The target is flagellar protein FliT from the PVC group of bacteria, possibly a single domain of it.

Target sequence: MNVQDLLEQLDVIEGRLERSFCQGRFDTFNQLLSDRLVLLKQARQLPDNECLFQHAREQSARWKELLAKTIHDQRQRQEQNRKIKGYGRGGVRPGRVLNRSV

Starting minibinder, 87 residues: MSELEKAIEEFREAYLKFKALMEKKGKKIDDIEEILDELKKGIGKAMFQLELAPIIEIVPGLTEEEKKIQEKMEELGEKIIKLLEEQ

Modelled complex:
């Protein structure tokens, strides 16, 4: 297995990360991040891996920004809901909520 | 102190040592202490996994001490992720 093979696998993982993020499937997203780390461990043992890690750094920066924004938006909605729900224990409504693992 | 909290504090100790050694070599390591504080609350697993990637990348020119610290962080990182999944 060479760096090009791992780069192709990384691109597949990045596509799956995108889909799971957009679908709000954050348990899947976290598993894909774990798979991504395993792939990076393999890549670090190969020569000429600099391009792969540069690509990984760029994607990590993108994911960190997207996650930070999503977490911030979730906290703002929860704060607004708490103010509107001055009654206390209102019913829990189904919705897209990030679990604590993100 | 819980098993999770103990693992996070062991990781923090290793991370701070590794960061200092890498910065002496001109390698910049992200400040992740806030992420580690949130992990004690069971929050931020995805952000933590993203921050492990640059630690994994730092390979060329590591001393034996630096390699041991890197291996310890990887081991502790996997343990932290597993403990978070169990909660």

The site is mostly helical. It combines hydrophobic target residues (F26, F29, L33, L37, L40, F53, W63, L67) with polar N30 and S34, basic R36, K41, R44, R57 and K64, and a tail ending at V102. All structures and outcomes here are computed predictions, with nothing measured in a laboratory.

Problem: Binder loop residue G42 only grazes target R100. What does G42D do?

Solution: Predicted affinity holds steady, and the start remains the running best. The aspartate meets target F26 and forms a backbone hydrogen bond with N30, while binder K45 loses its N30 contact.

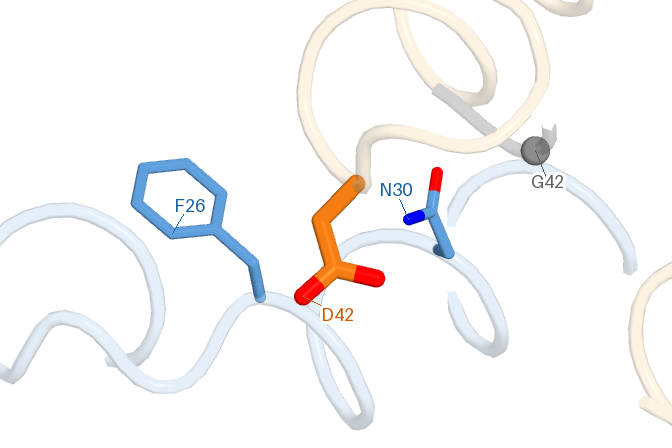
G42D near target F26 and N30, with the old binder overlaid on the new pose (old residue gray, new orange, target blue). Each close-up shows one of several predicted models, with close polar atoms joined by dashes; the description keeps to bonds found in a majority of the models.

Problem: In helix 3, binder Q49 hydrogen-bonds to the backbone of target N30 and lies against L33 and L37. How does Q49K fare?

Solution: Predicted affinity increases, making this variant the running best. Lysine keeps those contacts and adds hydrogen bonds to target N30 and S34. Its long chain probably spans the leucines and delivers a donor to the polar pair.

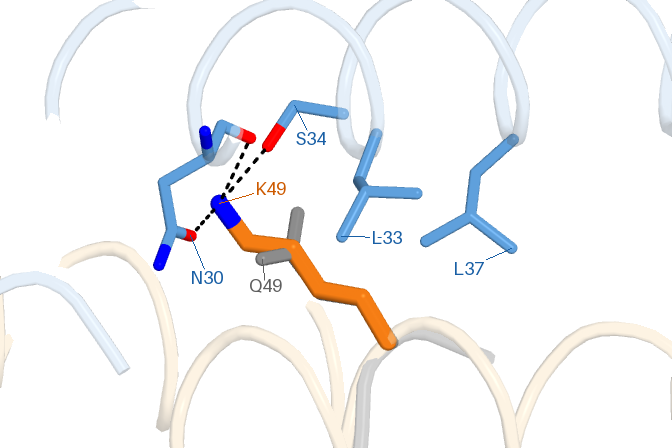
Q49K with target N30, L33, S34 and L37.

Problem: Early in helix 3, binder K45 contacts target N30, R100 and V102, while binder A46 touches F29 and V102. What follows from K45A with A46G?

Solution: Predicted affinity is about the same, so neither is kept. The alanine only brushes the target, and the glycine makes a backbone hydrogen bond with target S101. The original side chains seem to contribute little.

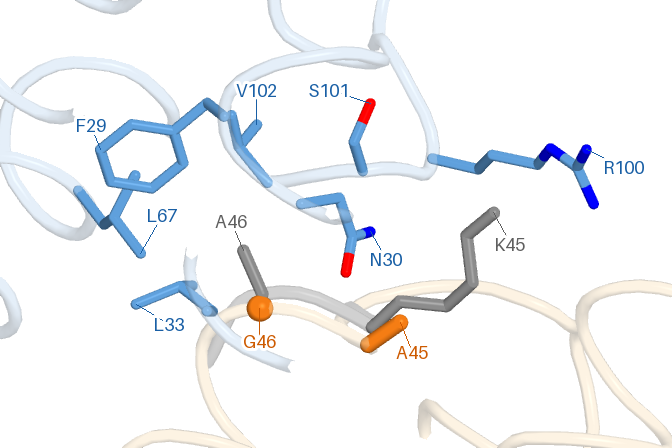
K45A and A46G with target F29, N30, R100, S101 and V102.

Problem: Binder M47, in helix 3, rests on target K64 and L67. What happens with M47P?

Solution: Predicted affinity decreases sharply, and the variant cannot be reliably placed on the target. Proline lacks a backbone amide hydrogen and may distort this helix.

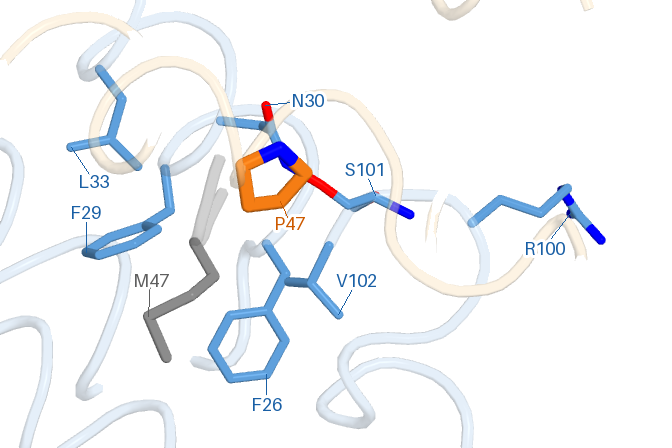
M47P overlaid on the earlier pose, near target F26, F29, N30 and L33.

Problem: Binder E57, late in helix 3, touches target F53 and forms a salt bridge with R57. What does E57V bring?

Solution: There is little movement in predicted affinity, and glutamate stays. Valine sits against target L40 and F53, perhaps offsetting the lost charge pair with hydrophobic contact.

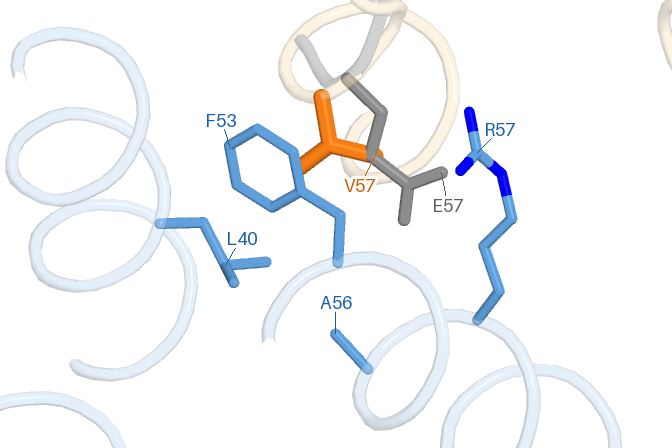
E57V with target L40, F53, A56 and R57.

Problem: Binder K45 still touches target N30 and the tail, and binder A46 touches F29 and V102. What about K45I with A46M?

Solution: The pair increases predicted affinity and joins the running best. Isoleucine hardly reaches target N30, whereas methionine nestles among F26, F29, N30, L33 and L67. Filling that largely hydrophobic patch is a plausible cause, though neither change is tested alone.

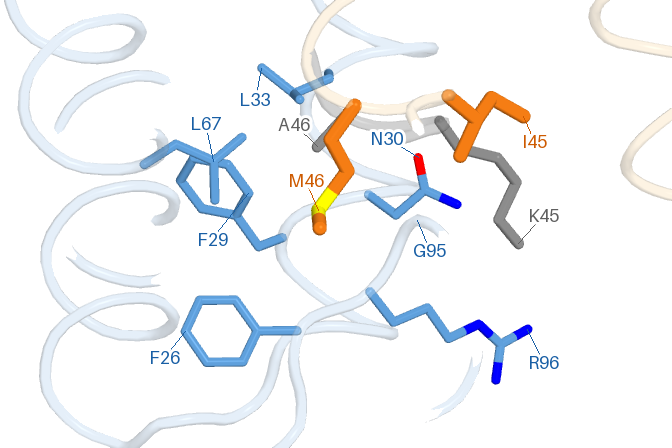
K45I and A46M with target F26, F29, N30, L33 and L67.

Problem: Binder G42 now has no lasting target contact. How does G42Y compare?

Solution: A large decrease in predicted affinity rules it out. Tyrosine reaches target F26, D27 and N30, but these added contacts do not explain the loss. Since aspartate is tolerated in the starting design, the ring's bulk may be the difficulty.

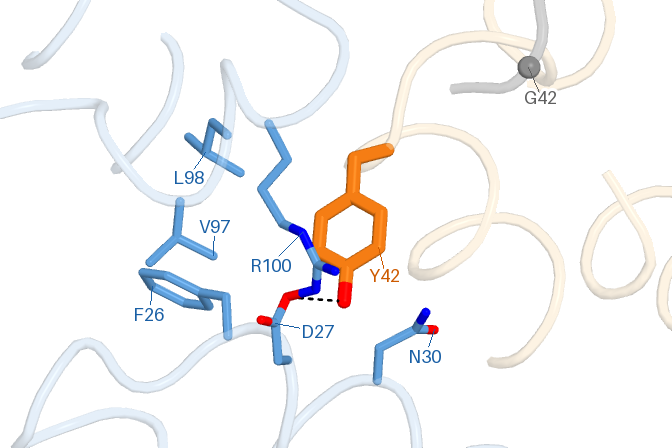
G42Y near target F26, D27 and N30, with the old binder overlaid on the new pose.

Problem: Binder E51, in helix 3, forms a salt bridge with target K64. What is the effect of E51A?

Solution: Predicted affinity decreases, so glutamate is retained. Alanine makes no consistent contact, suggesting that this charge pair matters.

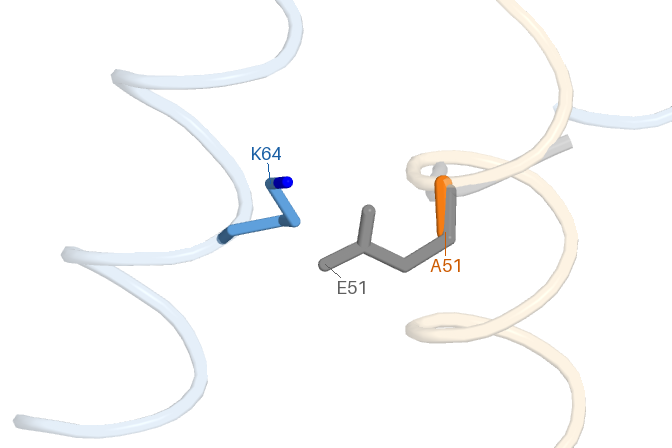
E51A with target K64.

Problem: Binder loop residue D30 also pairs with target K64, and binder L50, in helix 3, lies against L33, W63 and K64. What do D30Y and L50Y do together?

Solution: They greatly decrease predicted affinity, leaving no trustworthy model of the complex. The lost charge, crowding at binder position 50, or both could be responsible.

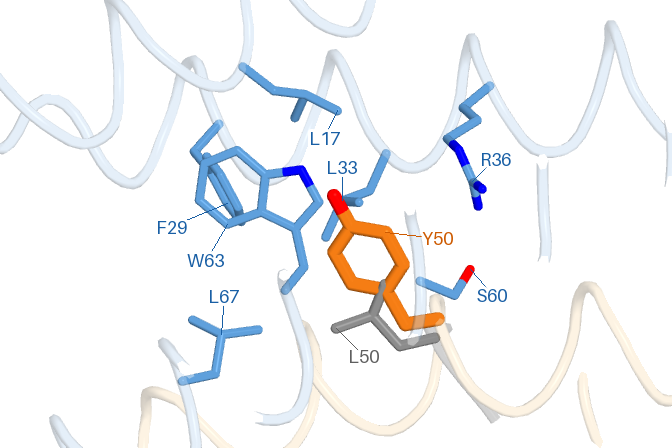
L50Y with target F29, L33, S60, W63 and L67.

Problem: Binder E38, in helix 2, skims target R75, and binder E57 now touches only F53. How do E38Q and E57Q perform?

Solution: Predicted affinity is essentially unchanged, and neither is adopted. Binder Q38 has no stable partner, while Q57 keeps target F53. Neither charge appears important in this design.

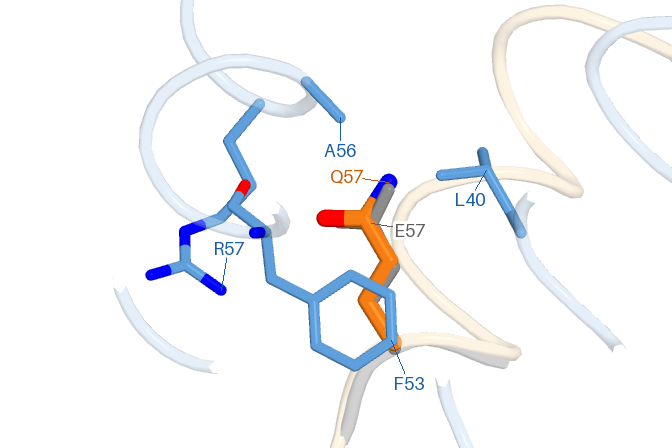
E57Q with target L40, F53, A56 and R57.

Problem: Binder I56, in helix 3, leans on target L40 and K41 and has a backbone hydrogen bond with R44. What comes of I56E?

Solution: The change decreases predicted affinity and is dropped. Glutamate still touches target L40 and K41, but its backbone bond is gone, and binder Q70 now bonds to R44. Despite the nearby positive charges, a hydrophobic side chain probably suits target L40 better.

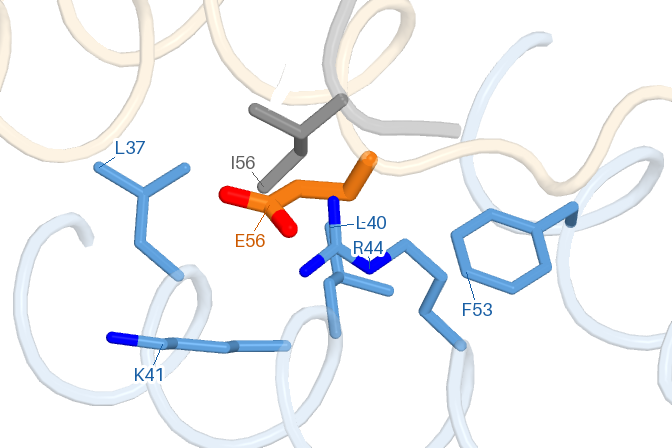
I56E with target L37, L40, K41, R44 and F53.

Problem: Binder P54 sits in helix 3 without a regular target partner. What does P54M do?

Solution: Predicted affinity increases, giving a new running best. Methionine lies on target S60 and A61 and makes a backbone hydrogen bond with R57. Binder E57 also gains a salt bridge to target R36, a hydrogen bond to S60 and contact with L40. Both the added packing and a more regular helix without proline may help.

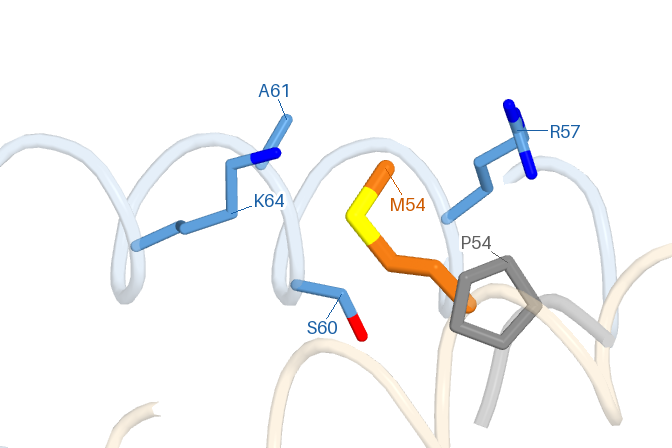
P54M with target R57, S60, A61 and K64.

Problem: Binder K49 hydrogen-bonds to target N30 and S34 while crossing L33 and L37. What if K49E reverses its charge?

Solution: Predicted affinity decreases, and lysine stays. Glutamate keeps the leucines and target S34 but loses the N30 bonds, plausibly because it cannot donate a hydrogen to the backbone carbonyl.

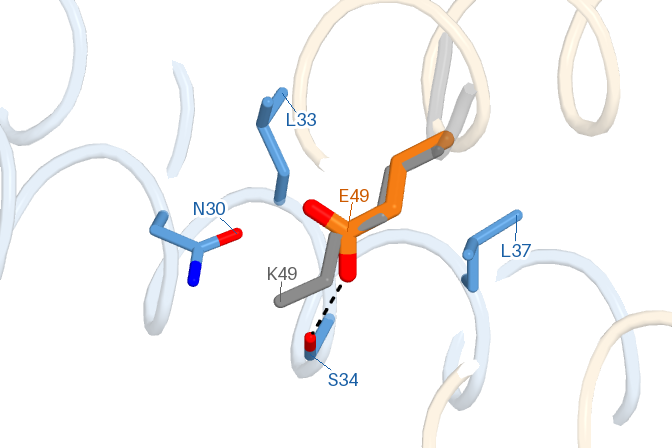
K49E with target N30, L33, S34 and L37.

Problem: Binder I45 touches target S101, and binder K49 retains its bonds to N30 and S34. How does I45M with K49Y fare?

Solution: A steep decrease in predicted affinity excludes the pair. Methionine finds no lasting contact, and tyrosine covers lysine's patch without its hydrogen bonds. Binder M46, L50 and E51 also lose some packing. The lost bonds are a likely cause, but the changes are not separated.

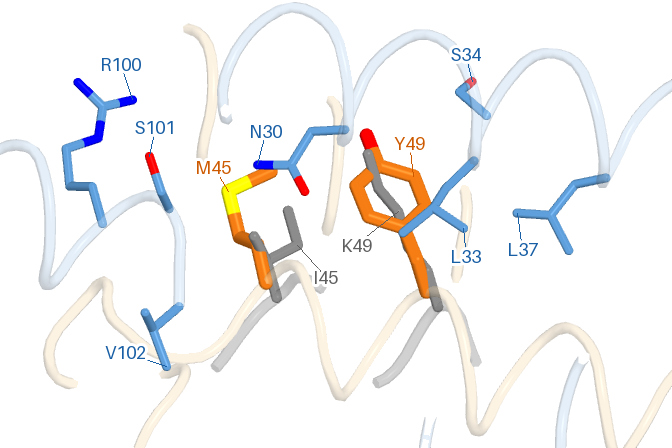
I45M and K49Y with target N30, L33, S34, L37 and S101.

Problem: Binder M47 now rests against target L67 and I71. What does M47L yield?

Solution: Predicted affinity stays level, and methionine remains. Leucine touches the same residues, so another helix-compatible hydrophobic side chain seems to serve equally well.

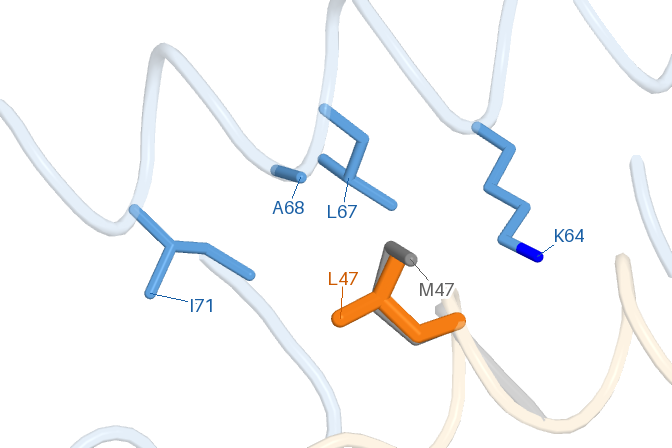
M47L with target K64, L67, A68 and I71.

Problem: Binder E85, in helix 4, makes only glancing contact with target N30 and S34. What happens with E85L?

Solution: The variant roughly matches the running best in predicted affinity and is not kept. Leucine has no steady partner, probably because it lies at the interface's edge.

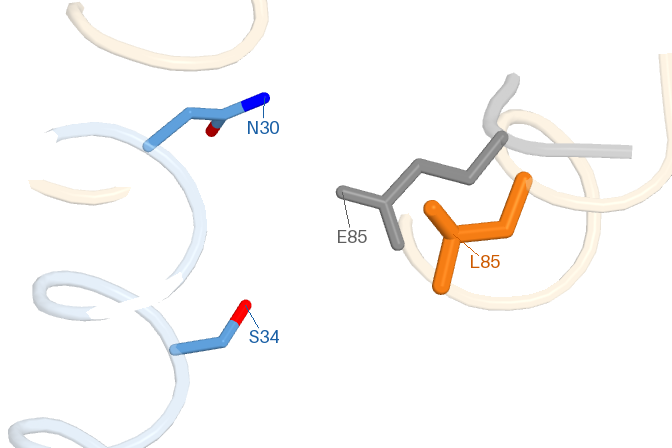
E85L with target N30 and S34.

Problem: What about E85T, which puts a small polar residue at that same binder position near target N30 and S34?

Solution: Again predicted affinity scarcely moves, and glutamate stays. Threonine also makes no sustained contact, consistent with a peripheral position.

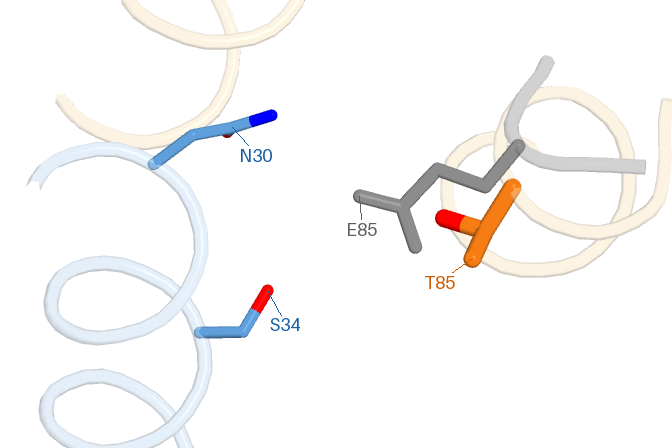
E85T with target N30 and S34.

The overall best design carries K45I, A46M, Q49K and P54M, with a confidently modelled interface and a large increase in predicted affinity over the start.

Final sequence: MSELEKAIEEFREAYLKFKALMEKKGKKIDDIEEILDELKKGIGIMMFKLELAMIIEIVPGLTEEEKKIQEKMEELGEKIIKLLEEQ

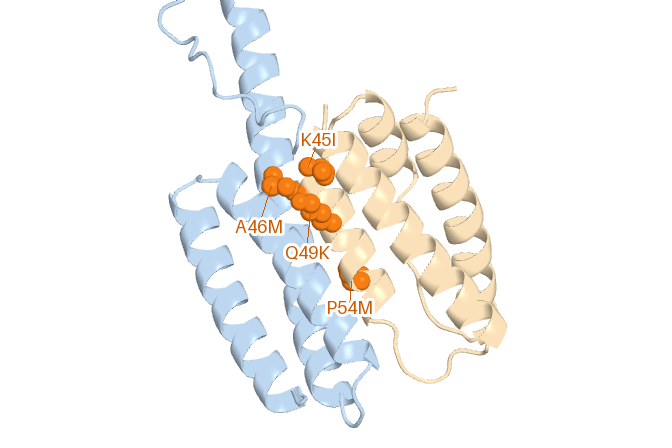
The final complex, with the target pale blue, the binder pale orange and side chains that differ from the start as orange spheres.

The predictions favor a binder whose helix 3 carries most of the interface. They prefer methionine at binder position 46, tested alongside I45, against target F26, F29, L33 and L67. Position 49 suits lysine, a long hydrogen-bond donor for target N30 and S34, and position 54 suits methionine over target S60 and A61. Hydrophobic side chains belong at binder positions 47, 50 and 56, and an acid at 51 for target K64. Binder D30, E57, E74 and E78 add modelled salt bridges whose individual value is not established.

The predictions disfavor proline at binder position 47 or 54, glutamate at 49 or 56, alanine at 51 and tyrosine at 42. Tyrosines at 30, 49 and 50 are also suspect, though tested only in paired changes. Extra contacts alone do not ensure higher predicted affinity.